# Side-chain edits in a minibinder against a Frankiaceae phosphohydrolase

The target is a metal dependent phosphohydrolase from Frankiaceae.

Target sequence: MRPEPGIAATESFAAEMHAGQLDKAGEEYIGHPLRVCATVGRTAAAAGVDPVHAQLAALLHDVVEDTPVTLANLAERGYSPQVVATVDALTKRPEEPVRDYLARVAADPAAVVVKHADMADNSDPVRLGRLPAEEADRLTRRYVARRAMLDELVVERAATPPGRHGSG

Starting binder sequence: MELDFKLFLKYYELVDENAVELKKLQKEYGMTIEEFKEYVLKNEEFQELFKEFKEETGISEDELLKEFMKDILFYIKNSK

Computed backbone of the complex, before any changes:
Amino acid sequence: MRPEPGIAATESFAAEMHAGQLDKAGEEYIGHPLRVCATVGRTAAAAGVDPVHAQLAALLHDVVEDTPVTLANLAERGYSPQVVATVDALTKRPEEPVRDYLARVAADPAAVVVKHADMADNSDPVRLGRLPAEEADRLTRRYVARRAMLDELVVERAATPPGRHGSG
Amino acid sequence: MELDFKLFLKYYELVDENAVELKKLQKEYGMTIEEFKEYVLKNEEFQELFKEFKEETGISEDELLKEFMKDILFYIKNSK
Repeated sequence: MRPEPGIAATESFAAEMHAGQLDKAGEEYIGHPLRVCATVGRTAAAAGVDPVHAQLAALLHDVVEDTPVTLANLAERGYSPQVVATVDALTKRPEEPVRDYLARVAADPAAVVVKHADMADNSDPVRLGRLPAEEADRLTRRYVARRAMLDELVVERAATPPGRHGSG
Repeated sequence: MELDFKLFLKYYELVDENAVELKKLQKEYGMTIEEFKEYVLKNEEFQELFKEFKEETGISEDELLKEFMKDILFYIKNSK
């Protein structure tokens, strides 16, 4: 019966798992999940999402995708089924079309909060300024389109709530 | 150079779909980039997109295909 790890313990775990990884600008990769975590700590409540849930998911959101850690490993460490499910929704699968991936994100409000912060960090013009101008421009355009696609999917889901059977 | 935002979204949705398709066809069949360009030109969704782009901007098929392929290849390189 392991208690769920807190934010500080999860920061340490994510830093350990991402150790030695670099982002596209050559900076330590752990900086990305730390910045996403800080952002969702400020934005989650306004979106009706538990800030701790969003922060844990933000810290872990690339751990399964980019390291040998599995969703089962996260559960074994004591992360709640809700946090594990949010990390799962944020983990792109092999050959998965982007729209299908974003639909899984759209189905989890905490994943939406994290994904918005994730895309904002990936398209931050200061950090993109370290890339060739054409690459930065293509990434910016792609993230504008992906954000709009996610927001459309969130609206569509709100119009057709899941699990509604025989009520009303 | 005004582009309708719905057309902008259609473009990137199709880029995303074709990036996945290209990776699959390269892995399974060894399809070359030149073979994939021919595959794209025969695709009904691409031809519908081109018709709209031509009406909105006057872009040629070759110019649109070049940008489309650049976006596909760039996203494959940077798919994270």

All structures and binding outcomes described here are computational predictions rather than measurements.

## Helix 1 and the region around target V98

The first design applies E17N to the starting binder, and predicted affinity is much higher. In helix 1 of the binder, E17 has no persistent contact with the target. N17 rests against target P97 and forms a hydrogen bond to the backbone of target V98. Other contacts appear as well: binder E13 reaches target V98, binder K24 forms a salt bridge with target E95, and binder F74 meets target E134.

Asparagine is shorter than glutamate and neutral, and its amide can donate as well as accept hydrogen bonds. It plausibly suits the target's main chain at this spot and helps the neighboring residues settle. This design becomes the template, meaning the best design so far, on which the next edit is made and against which it is judged.

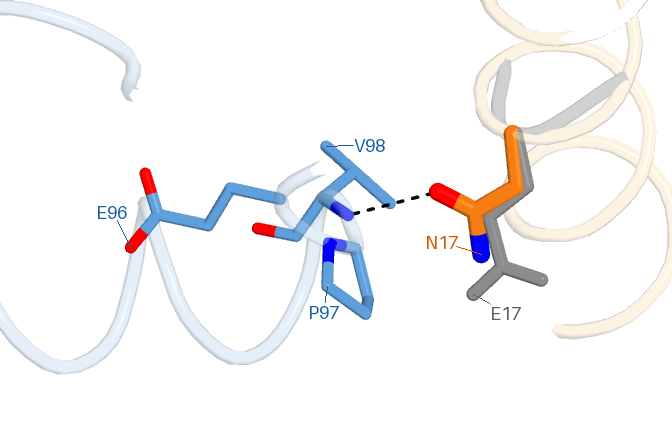
E17N beside target E96, P97 and V98, with the earlier binder overlaid on the new pose; in the close-ups the old side chain is gray, the new one orange and the target's residues blue. In every panel, a dashed line is a polar contact in that particular model; only those that persist from model to model count as bonds in the text.

## Helix 4 around target R138

E67K is predicted to be damaging. E67, in binder helix 4, forms a salt bridge with target R138, whereas K67 finds no stable partner. The reversal replaces an attraction with a charge that the arginine should repel, which probably explains the result. The rest of the interface also shifts. Binder residues 74, 78 and 80 pick up new contacts, but binder Y12 leaves target R142 and binder E13 leaves target V98. The template keeps E67.

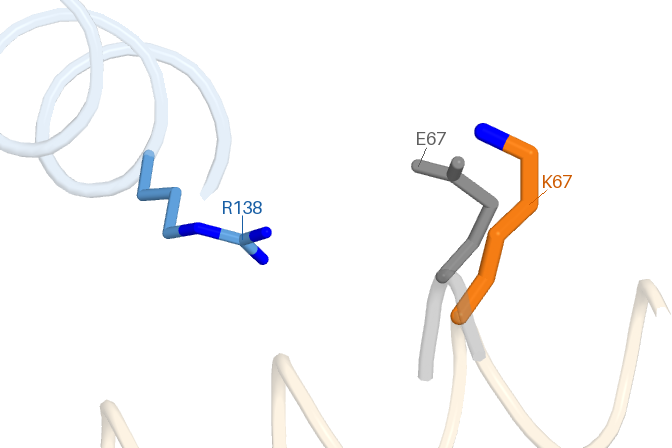
E67K shown with target R138.

With K70L, computed binding goes down sharply. Binder K70 lies against target R138, close to a charge of its own sign, so a neutral replacement might seem attractive. However, it also forms a salt bridge with target E134, which leucine cannot do. The variant has no reliably predicted pose, so its contacts cannot be examined. One reasonable inference is that the pairing with E134 outweighs any repulsion from R138. K70 is retained.

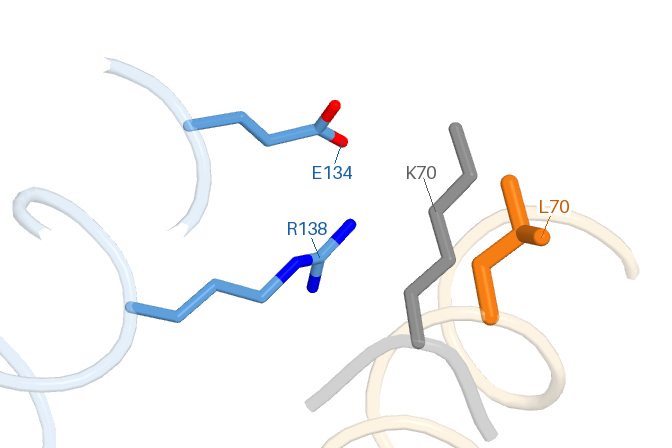
K70L shown with target E134 and R138.

## Packing along helices 1 and 4

The double edit L9I+N78Y is computed to be favorable. In binder helix 1, L9 contacts target A145, while I9 sits against target A148 and M149 instead. At the end of binder helix 4, N78 touches target K24 and L139. Y78 keeps these contacts, extends to target L131 and E135, and forms a hydrogen bond with E135. Meanwhile binder Y75 loses its hydrogen bond to target R142, and binder K77 no longer lies against target E135.

Tyrosine offers a broad ring for the leucines and a hydroxyl for polar partners, a sensible match for this mixed surface. Neither edit is tested alone, however, so the gain belongs to the pair. Both enter the template.

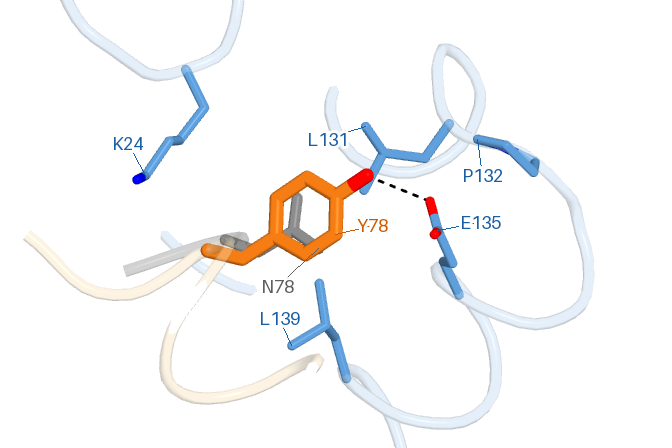
N78Y, from the L9I+N78Y design, among target K24, L131, P132, E135 and L139.

F74I is predicted to be advantageous. Binder F74, in helix 4, lies against target E135 and R138, whose side chains offer nonpolar stems beneath their charged tips. I74 preserves these contacts and adds target L139. A compact, branched side chain may fit between these residues more closely than a flat ring does, even though it is smaller. I74 is carried forward.

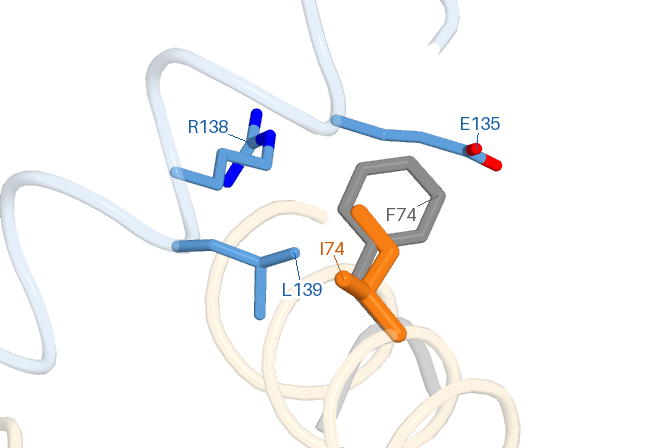
F74I shown with target E135, R138 and L139.

## Acidic side chains facing target R99 and R138

For E13D+E67D, predicted affinity is lower. Each edit keeps the negative charge but shortens the side chain by one methylene group. Binder E13, in helix 1, contacts target V98, R99 and M149 and forms a salt bridge with R99, whereas D13 touches only M149. Binder D67 still pairs with target R138, and binder K80 gains a salt bridge to target D66. The contacts point to lost reach at position 13 as the likelier cause, although the two edits are not separated. Neither is kept.

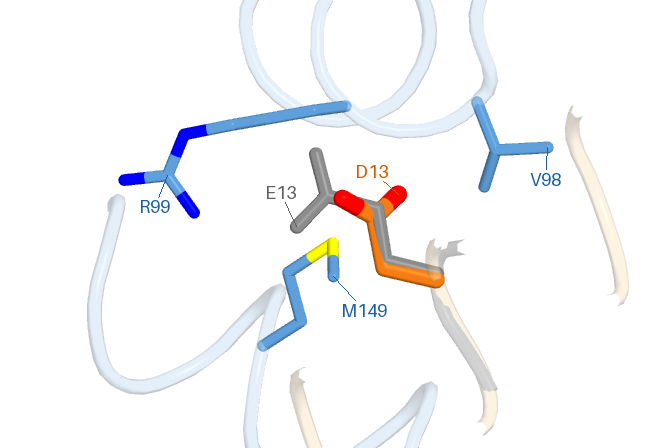
E13D, from the E13D+E67D design, with target V98, R99 and M149.

## The start of helix 1 and a site in helix 3

F5R is predicted to be tolerated, with binding about level with the template. Binder F5 rests on target A148, and R5 exchanges that contact for a salt bridge with target E152. Binder Y75 also switches its hydrogen bond from target K92 to target R142. An exposed ion pair may be worth about as much as the small nonpolar contact it replaces. With no clear gain, F5 stays.

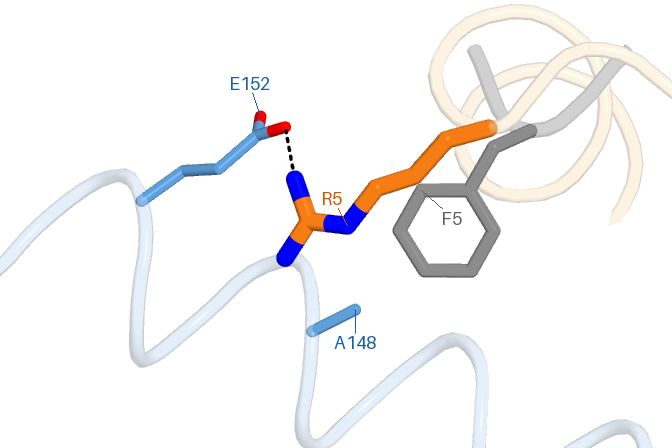
F5R shown with target A148 and E152.

Computed binding is essentially unchanged by K51E. This position lies in binder helix 3, and neither lysine nor glutamate makes lasting contact with the target. A charge reversal apparently matters little when it has no partner across the interface. The template is left as it is.

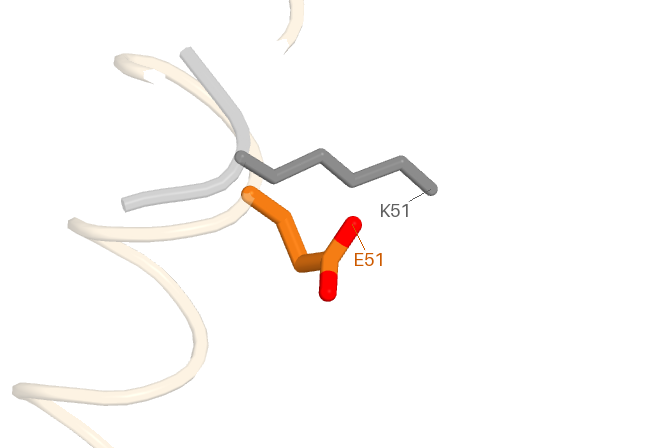
K51E, with no target residue near enough to be drawn.

## The target helix bearing R138, R141 and A145

E13D+D71E is expected to hurt binding severely. Binder D13 again keeps only target M149, giving up V98 and R99. In helix 4, binder D71 forms a salt bridge with target R138, and the longer E71 lies along that arginine and pairs with target R141 too. Binder K80 gains contact with target D66, while binder Y75 loses its hydrogen bond to target K92.

The penalty is larger than for E13D+E67D, and the contacts do not explain why, since E71 appears well connected. The extra length may be awkward at position 71, but this design cannot establish that. Both edits are discarded.

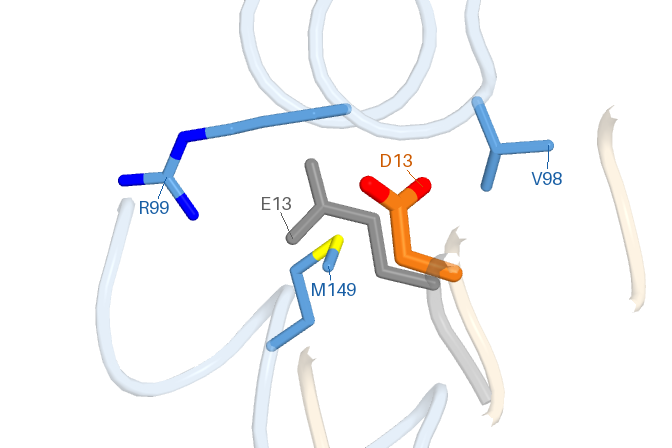
E13D, from the E13D+D71E design, with target V98, R99 and M149.

F8M leaves predicted affinity about where it was. The ring of binder F8, in helix 1, spans target R141, V144 and A145, whereas M8 touches only A145. The hydrogen bond from binder Y75 to target K92 also disappears. A flexible nonpolar side chain seems sufficient here despite its smaller footprint. The template retains F8.

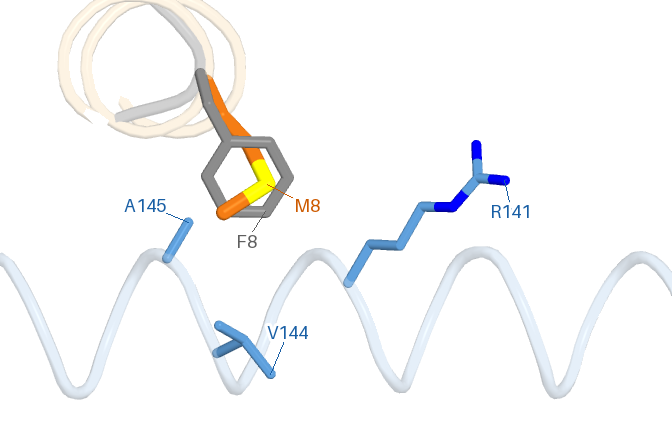
F8M shown with target R141, V144 and A145.

D71Y is computed to be strongly unfavorable. It removes the carboxylate with which binder D71 engages target R138 and puts a bulky ring in its place. The variant cannot be placed on the target with confidence, so lost charge and crowding are only possible explanations. Together with the design containing D71E, the result suggests that position 71 prefers a short acid, and D71 is kept.

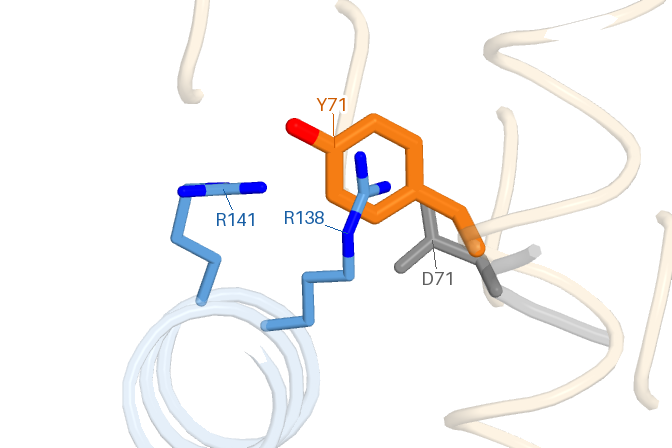
D71Y near target R138 and R141, with the variant overlaid on the earlier design's pose.

The neighboring edit, I72V, is predicted to be neutral. Although binder position 72 belongs to helix 4, neither side chain has a consistent contact with the target, so removing a methyl group probably changes little at the interface. Binder K80 gains packing and a salt bridge with target D66, without an evident benefit. The edit is not adopted.

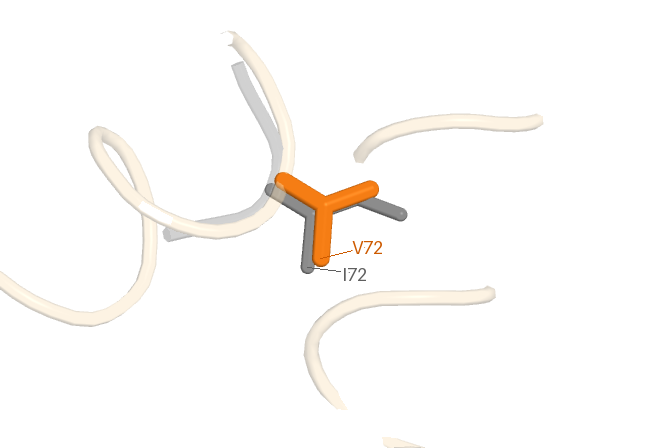
I72V, with no target residue close enough to be shown.

## Along the binding face of helix 1

V20H is computed to make little difference. Binder V20 lies against target E95, while H20 contacts K92 in the same target loop, and binder Y75 loses its hydrogen bond to that lysine. The edit seems to exchange one peripheral contact for another of similar value. V20 remains in the template.

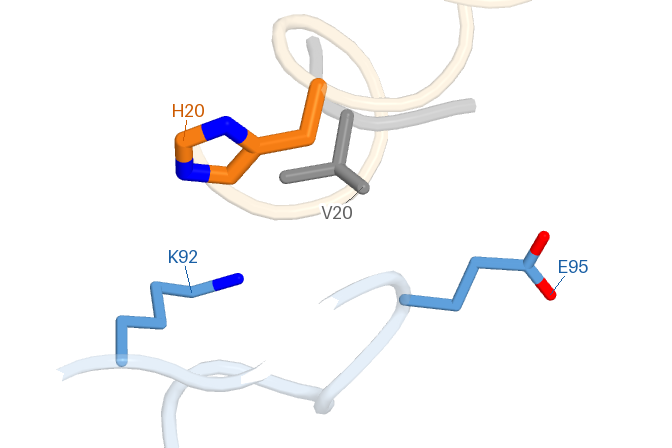
V20H shown with target K92 and E95.

Computed binding goes down with Y12D. Binder Y12 covers target R141, R142 and A145 and forms a hydrogen bond with R141. D12 keeps the contact with A145 and makes salt bridges with target R142 and R146, while binder D16 gains one with target K92. These new charge pairs apparently fail to repay the loss of the ring and its hydroxyl. An arginine-rich surface therefore need not favor an acid at every position, as arginine also offers a good packing surface for aromatic rings. Y12 is retained.

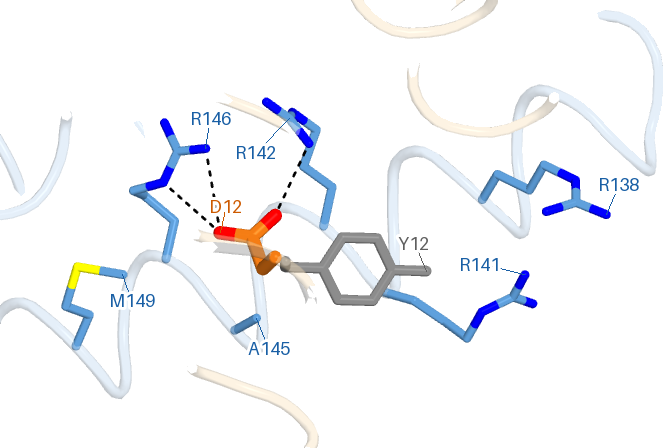
Y12D among target R138, R141, R142, A145, R146 and M149.

V20I is predicted to be tolerated, without a clear gain. Binder I20 rests on target E95 just as valine does, so the added methyl group finds no new partner. The hydrogen bond between binder Y75 and target K92 is again absent. Several roughly neutral designs lack this bond, which suggests that it contributes little. The template is unchanged.

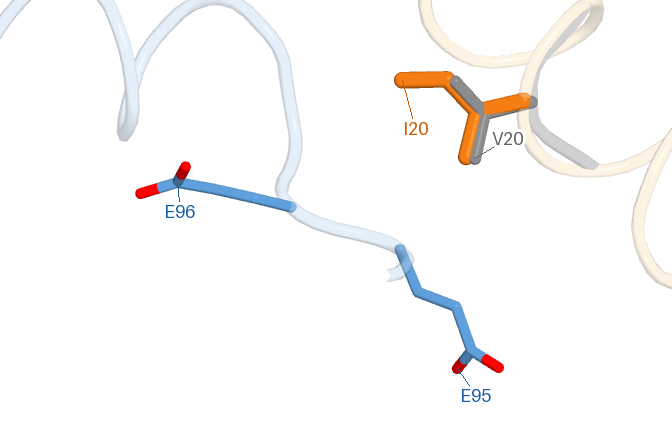
V20I shown with target E95 and E96.

With F5M, predicted affinity is about the same. Binder M5 only grazes target A148, on which F5 rests. Since arginine is also accepted here, the ring at position 5 appears dispensable. The edit is not carried forward.

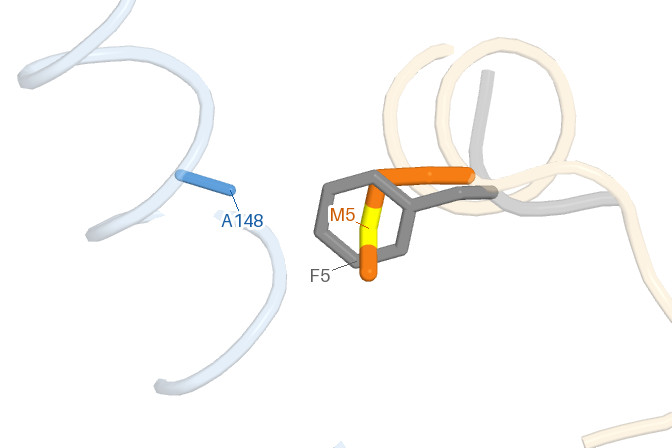
F5M shown with target A148.

## What the target asks of a binder

The best design overall carries L9I+E17N+F74I+N78Y. Its interface is modelled with confidence, and its predicted affinity is much higher than that of the starting binder.

Final binder sequence: MELDFKLFIKYYELVDNNAVELKKLQKEYGMTIEEFKEYVLKNEEFQELFKEFKEETGISEDELLKEFMKDILIYIKYSK

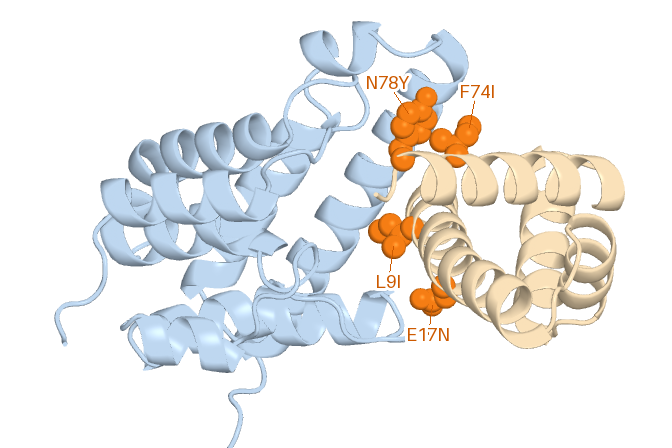
The whole final complex, with the target in pale blue, the binder in pale orange and the side chains that differ from the start as orange spheres.

Binder helices 1 and 4 carry the interface. On helix 1, the predictions favor asparagine at 17, against target P97 and the backbone of V98, and tyrosine at 12, across target R141, R142 and A145. They also support keeping glutamate at 13, long enough to reach target R99, although this evidence comes only from paired edits. Binder positions 5, 8 and 20 accept the substitutions tried, as do the non-contacting positions 51 and 72.

On helix 4, the predictions favor a specific arrangement of charges: acids at 67 and 71 for target R138, and lysine at 70 for target E134. Beside these, they prefer isoleucine to phenylalanine at 74, where it reaches target L139. Tyrosine at 78, covering target L131, E135 and L139, is favored jointly with isoleucine at 9 in helix 1, against target A148 and M149.

The changes to avoid, according to the predictions, are a positive charge at binder position 67, leucine in place of the lysine at 70, a bulky ring at 71, and the exchange of the ring at 12 for a short acid. Altering the lengths of the interface acids also calls for caution, because keeping their charge does not ensure that computed binding is preserved.